Side-chain substitutions in a minibinder against a methyltransferase domain protein

The target is a methyltransferase type 11 domain-containing protein from Actinomycetota.

Target sequence: MPIDFHAKRNARTYVGREAHSSWTTAMTALVNPEGLDVVDVGCGGGIYSQQWARLGASSVVALDWSESILESARDAVGDDPRISFRIGTADATGLPDASCDLVFARALVHHLDDLAGFMREAARILRTGGWLIVQDRTMEDVAEPGSRTNPRGYFFEVHPQLLRVEQGRRPETQVVLGAMTGAGFNATDVFSLHETRRHYEEREEYLEEIRNRVGRSILHDLDEDQLAELVDRLRQELPETNLTETDRWTVWAGQKA

Starting sequence of the 63-residue binder: REEAIRRLEKMSRHLDELAEALAKAFEDWKKGGKEAEEEFGFWVRQYSRHLREFIEAAEEALK

A model of the two together, with the target as the first chain:
């Protein structure tokens, strides 16, 4: 029976709204973004910079160290007068002292050699009372067991050696919290957030992404036989249709004193 | 007057979103786990704070 492309399009639209609402609800529970000047450090493709603007931020600086990533982000974002792009590093943004109200960093801190340097830079550019929000995955988040909504957990069940690749790379909750307080932030909350990554109408759409190592860098640590073994396991465990992939994240939020 | 109504309407819609998140976190908490408990606690705190803010704003508007 042929695939109904209209049904797939409608389902993706619905799922996309749910994914955005879980993240946007958590962020707006922490802070009211209306009228704020936001800096998205390590903005990647600009998806979350756009979300801050949609939530009412007056301006968003989308900052990344990679010129090629920023070119892609600018193309994807298009002309939005609220969003500007800047080359900079986490510890040297080039922004003025006390020039923003919110610093957001998603999937950034696990890449940093100098976490304290980032925290000091965030504190420097924030106005008094401004927010730092860090979102990343701890080892506990990454090691969440496989399930119908956490297919990534099966990567580590099938190939336990992949956990060693993650070990030492992932931030520890108390280390991030300590770095925040050491930079003068009043640590106000740490919590888990389940963010929907993507909804797939057909399991085979998901499996094809896995076969091609799409968007999941750890899969490059597997050879073809190991990858095929993983795909076989995922096929056994996951629903044939209506698959929702969710990632567990940790969020740290603090205010500059 | 119109500004106060717009503010209360926005706060009310936000409370509805928080209530949904809280309800989901409650269902997850019933299944157990330390992370589910922390998530439920977060949403309880956020809903409570935002509800207090709404009540205060509503009382101000009723003066």
């Amino acid at each position: 029976m042929p695939i109904d492309f209209h049904a797939k399009r409608n389902a993706r639209t619905y799922v996309g709204r749910e994914a955005h609402s879980s993240w946007t609800t958590a962020m707006t529970a922490l802070v009211n973004p209306e009228g704020l000047d936001v800096v998205d450090v390590g903005c990647g493709g600009g998806i979350y910079s756009q979300q801050w603007a949609r939530l009412g931020a007056s301006s968003v600086v989308a900052l990344d160290w990679s010129e090629s990533i920023l070119e892609s982000a600018r193309d994807a974002v298009g002309d939005d007068p609220r969003i500007s792009f800047r080359i900079g590093t986490a510890d040297a943004t080039g922004l003025p002292d006390a020039s923003c109200d919110l610093v957001f960093a998603r999937a950034l801190v696990h890449h940093l050699d100098d976490l304290a340097g980032f925290m000091r830079e965030a504190a420097r550019i924030l106005r008094t009372g401004g927010w730092l929000i860090v979102q990343d995955r701890t080892m506990e988040d990454v090691a969440e067991p496989g399930s119908r909504t956490n297919p990534r957990g099966y990567f580590f069940e099938v190939h336990p050696q992949l956990l060693r690749v993650e070990q030492g790379r992932r931030p520890e909750t108390q280390v991030v919290l300590g770095a925040m307080t050491g930079a003068g932030f009043n640590a106000t909350d740490v919590f888990s957030l389940h963010e929907t990554r993507r909804h797939y109408e057909e399991r085979e759409e998901y499996l094809e992404e896995i076969r091609n190592r799409v968007g999941r860098s750890i899969l490059h640590d597997l050879d073809e036989d190991q990858l095929a073994e993983l795909v076989d396991r995922l096929r056994q465990e996951l629903p044939e249709t209506n698959l929702t992939e969710t990632d567990r994240w940790t969020v740290w939020a603090g205010q500059k004193a | 007057r119109e500004e106060a109504i717009r503010r209360l309407e926005k706060m009310s819609r936000h409370l509805d979103e928080l209530a949904e998140a809280l309800a989901k976190a409650f269902e997850d908490w019933k299944k157990g786990g330390k992370e589910a408990e922390e998530e439920f606690g977060f949403w309880v705190r956020q809903y409570s704070r935002h509800l207090r803010e709404f009540i205060e704003a509503a009382e101000e508007a009723l003066k």

All structures and binding effects described here are computed, not measured.

The first candidate is H50T. In the binder's second helix, H50 rests against target A29 and hydrogen bonds to its backbone. Should the binder carry H50T, its predicted affinity falls, and no reliable pose emerges. Threonine is probably too short to reach that backbone. The starting design remains the parent sequence, the best so far and the basis for the next candidate.

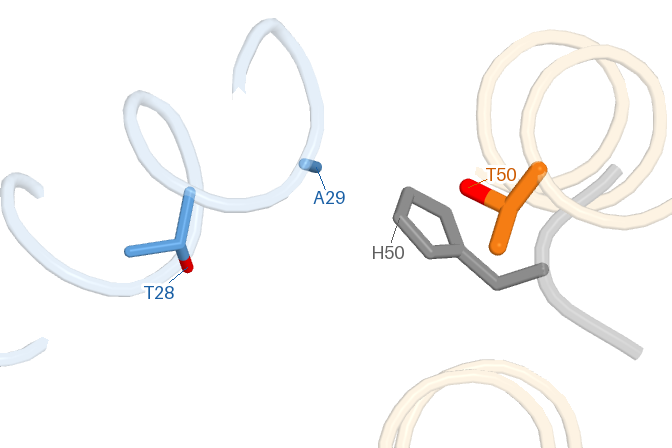
H50T beside target T28 and A29, with the old side chain in gray, the new one in orange and target residues in blue. Only one of the repeated predictions is pictured each time, with dashes for its possible hydrogen bonds; some don't hold up in repeat predictions, and the text doesn't count them.

G41A adds a methyl group in the second helix, where the glycine makes no stable target contact. Bearing this substitution, the binder is predicted to bind about as strongly as the parent. Alanine makes no lasting contact either, and its usual preference for helices brings no evident benefit. G41 stays.

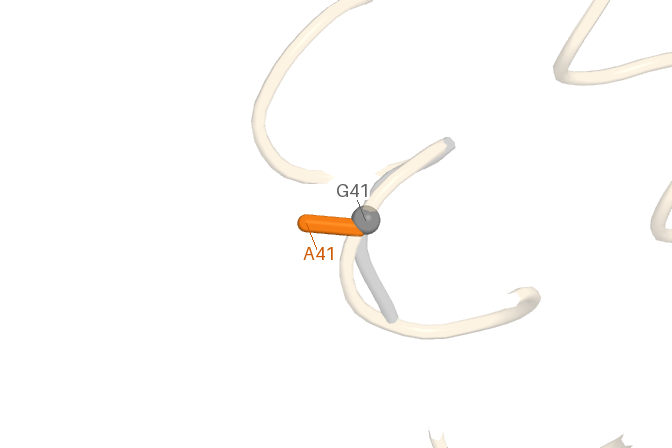
G41A, with no target residue near enough to draw.

E17I replaces a first-helix glutamate that only grazes target T25. The prediction is a large improvement over the parent. I17 has no steady target contact, but the pose shifts. Binder K10 gains a hydrogen bond to the backbone of target E34, while binder H14 trades its earlier contacts with target T28 for a bond to that residue's backbone and packing against N32. Binder F42 loses contact with target L30. The benefit seems indirect, perhaps arising from how the helices settle. E17I enters the parent sequence.

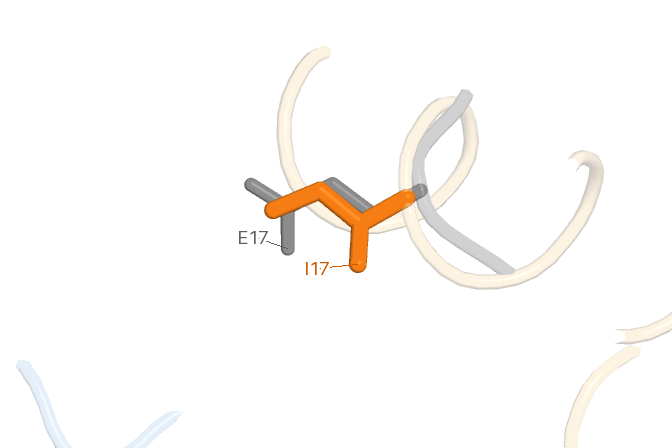
E17I, with the old binder overlaid on the new pose and no target residue near enough to draw.

E35P falls early in the second helix, where E35 has no stable target contact in the current parent. In terms of predicted binding, it makes the binder far inferior, and the pose becomes uncertain. Proline restricts the backbone, which might disturb this particular arrangement, but no lost contact of E35 explains the result. The parent stands.

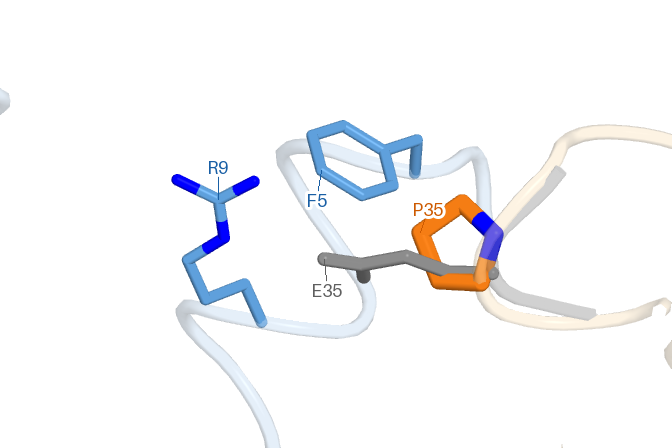
E35P overlaid on the parent's pose, near target F5 and R9.

F42L alters a second-helix residue that packs against target A29 and F191. Within the binder, this change greatly decreases predicted affinity and leaves no dependable pose. Leucine is hydrophobic too, but presumably cannot cover the same surface as a broad aromatic ring. F42 is retained.

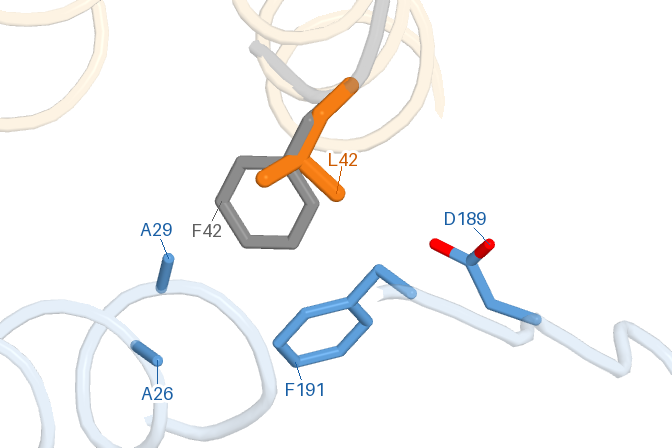
F42L overlaid on the parent's pose, with target A26, A29, D189 and F191.

E35Q removes the charge from binder E35, still without a steady partner. Should the binder carry it, affinity is expected to fall. Q35 packs against and hydrogen bonds to target S192 and R248, but the pose moves. Binder K10 and H14 lose their backbone bonds to target E34 and T28, forming instead a salt bridge and contacts like those of the starting design. The new bonds may not repay that rearrangement, and the substitution is dropped.

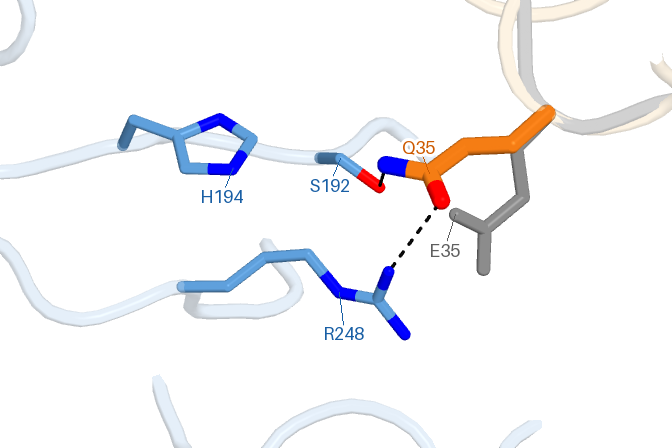
E35Q near target S192, H194 and R248, with the old binder overlaid on the new pose.

E53I changes a second-helix glutamate that just brushes target Q255. Bearing it, the binder binds less strongly in the prediction. The pose shifts, and I53 only skims target W131 and Q255. A hydrophobic group may gain little where it is hardly buried, though these contacts do not settle the cause. E53 stays.

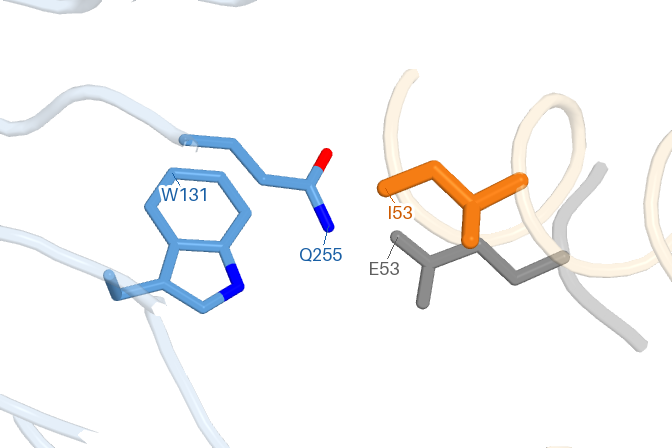
E53I beside target W131 and Q255.

Q46L replaces a second-helix glutamine that packs on target A29 and hydrogen bonds to target D189. The computed verdict is much weaker binding, with no trustworthy pose. Leucine is similar in size but cannot donate a hydrogen bond, so it probably leaves the aspartate facing a nonpolar group. Q46 is kept.

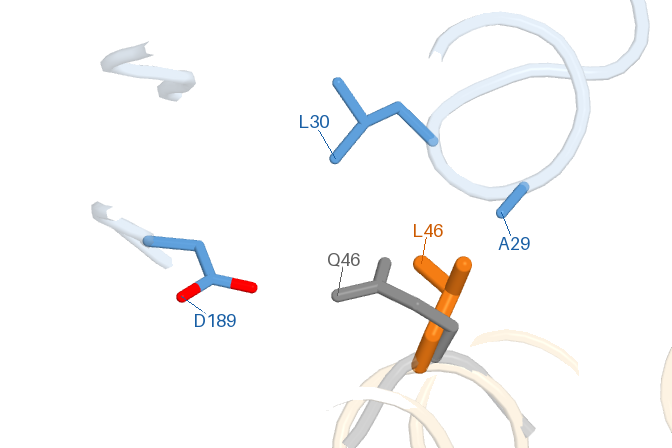
Q46L overlaid on the parent's pose, with target A29, L30 and D189.

W43L shrinks a second-helix residue that lies against target T25 and A29. In terms of binding, it is predicted to make the binder superior to the parent. L43 keeps only the T25 contact, and the pose adjusts: binder L18 now packs on target T28, binder E35 meets target H194, and binder R13 forms a salt bridge with target E34. The smaller side chain may let the helices seat better. The parent sequence becomes E17I/W43L.

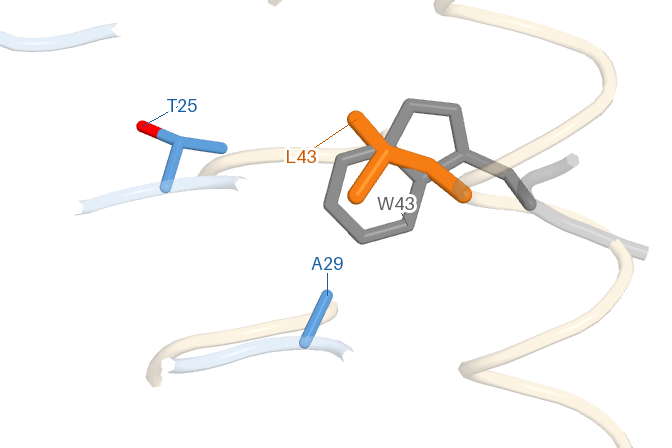
W43L beside target T25 and A29.

R13K alters the first-helix arginine in that new salt bridge with target E34. Within the binder, the change increases predicted affinity. K13 keeps the positive charge but holds no steady target contact. The bridge therefore appears dispensable, although the contacts do not explain the gain. The parent sequence becomes R13K/E17I/W43L.

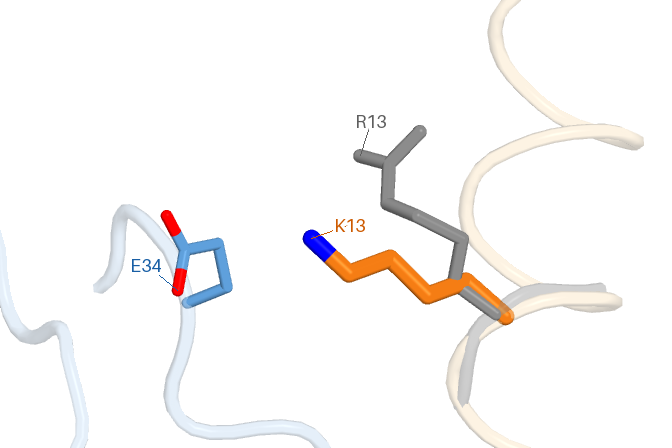
R13K near target E34.

L18A trims a first-helix leucine that packs against target T28 and A29. Should the binder carry it, predicted affinity drops sharply, and the binder cannot be placed with confidence. A methyl group probably leaves a gap where leucine reached the target helix. L18 stays.

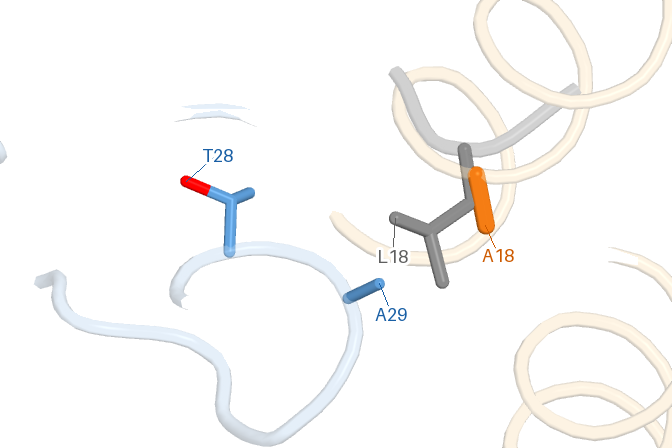
L18A overlaid on the parent's pose, with target T28 and A29.

E35P returns, now in a parent whose E35 packs on target H194. Bearing this substitution, the binder has roughly unchanged predicted strength. P35 packs on H194 as well. Proline is thus not inherently unsuitable here, and its earlier cost apparently depended on the sequence and pose before W43L and R13K. The parent is kept.

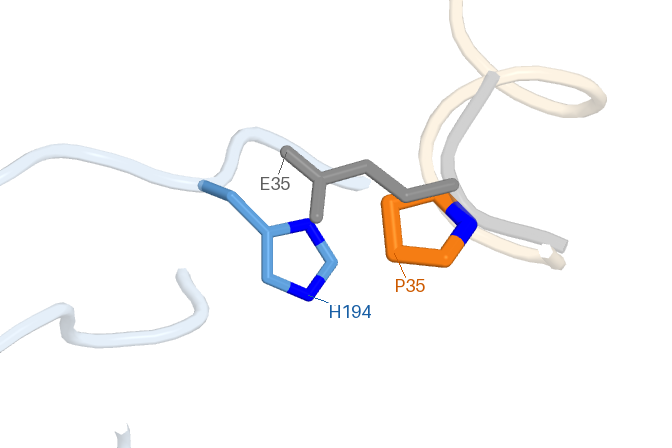
E35P beside target H194.

E35L offers a larger hydrophobic group at the same contact with target H194. The prediction is essentially no change from the parent. L35 maintains the packing, and binder H14 gains a hydrogen bond to the backbone of target V31. In this background, the H194 contact seems indifferent to whether glutamate, proline or leucine supplies it. E35 remains.

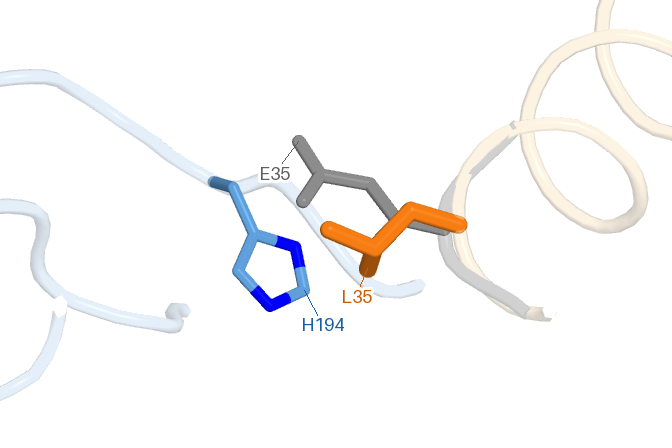
E35L beside target H194.

F42N puts a small polar residue in place of the binder ring that now packs on target A26, A29, L30 and F191. In terms of modelled binding, the candidate is inferior to the parent. Of those partners, N42 keeps only F191. Binder E38 gains a hydrogen bond to target H194 and binder Q46 packs on target L30, apparently without making up the loss. As with leucine, a smaller side chain seems unable to span this patch, so F42 stays.

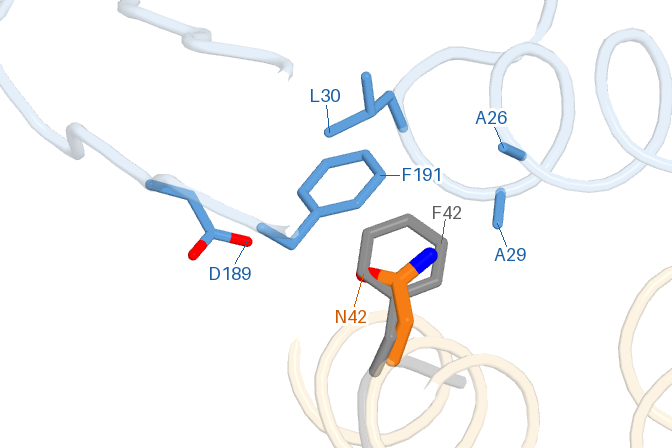
F42N among target A26, A29, L30, D189 and F191.

R49I replaces a second-helix arginine that hydrogen bonds to the backbone of target L30 and packs on target W131. Within the binder, this change decreases predicted affinity by a wide margin. I49 makes no stable contact, and binder L18 loses its packing on target T28. Isoleucine likely lacks the reach for one partner and the polar group for the other. It is not adopted.

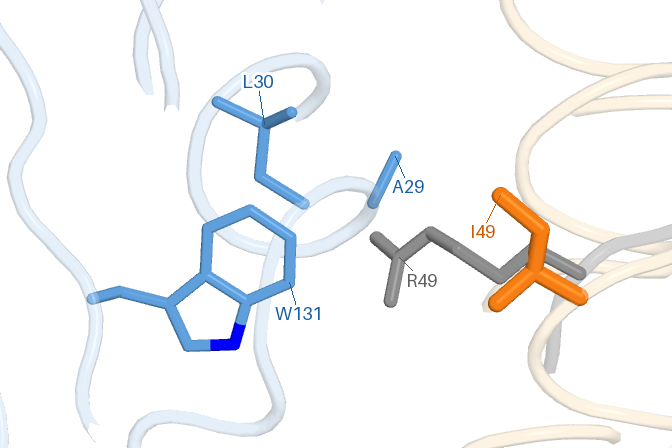
R49I with target A29, L30 and W131.

R49F places an aromatic ring at the same binder position, where arginine engages target L30 and W131. Should the binder carry it, affinity is again expected to fall steeply. F49 does pack on W131, but the backbone bond is gone, as is the contact between binder L18 and target T28. Together, the two substitutions suggest that packing alone cannot replace arginine's hydrogen bond and charge. R49 stays.

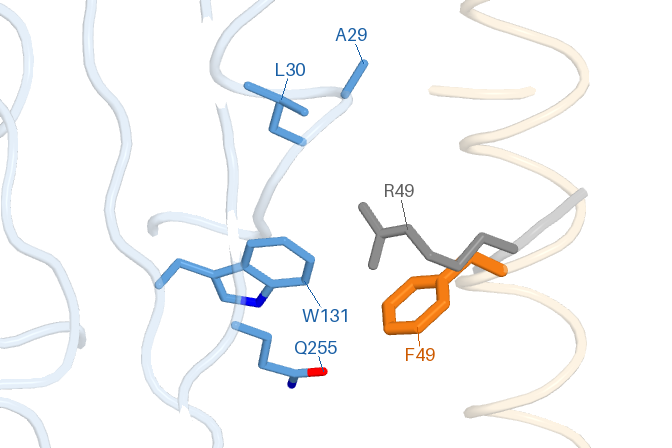
R49F with target A29, L30, W131 and Q255.

The best design overall is R13K/E17I/W43L, which has a confidently modelled interface and is predicted to bind far better than the starting design.

Final sequence: REEAIRRLEKMSKHLDILAEALAKAFEDWKKGGKEAEEEFGFLVRQYSRHLREFIEAAEEALK

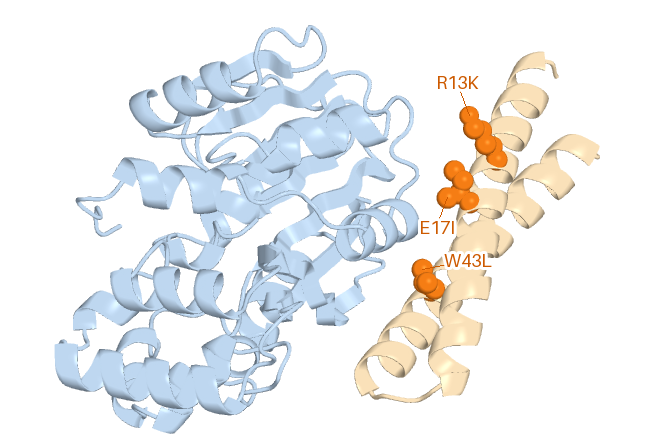
The final complex, with the target in pale blue, the binder in pale orange and the side chains that differ from the start as orange spheres.

The predictions favor a binder that covers the target helix from T25 to L30 and the neighboring strands with well-fitted hydrophobic groups. That means a broad aromatic ring at binder position 42 against target A26, A29, L30 and F191, a leucine-sized group at binder 18 against target T28 and A29, and leucine rather than tryptophan at binder 43 against target T25.

Around this patch, they favor hydrogen bond donors with enough reach: binder Q46 for target D189, and binder R49 and H50 for the backbone of target L30 and A29. The best design also pairs binder R45 with target D189, and binder K10 and H14 with the backbone of target E34 and T28, though these three binder positions were never varied. Isoleucine at binder 17 and lysine at 13 are preferred despite having no steady contacts, while position 35 is tolerant only in some settings.

The changes to avoid, by these predictions, are shrinking binder L18, F42 or H50, making Q46, R49 or the peripheral E53 hydrophobic, and adding contacts at the edge that displace the first helix's bonds to the target backbone.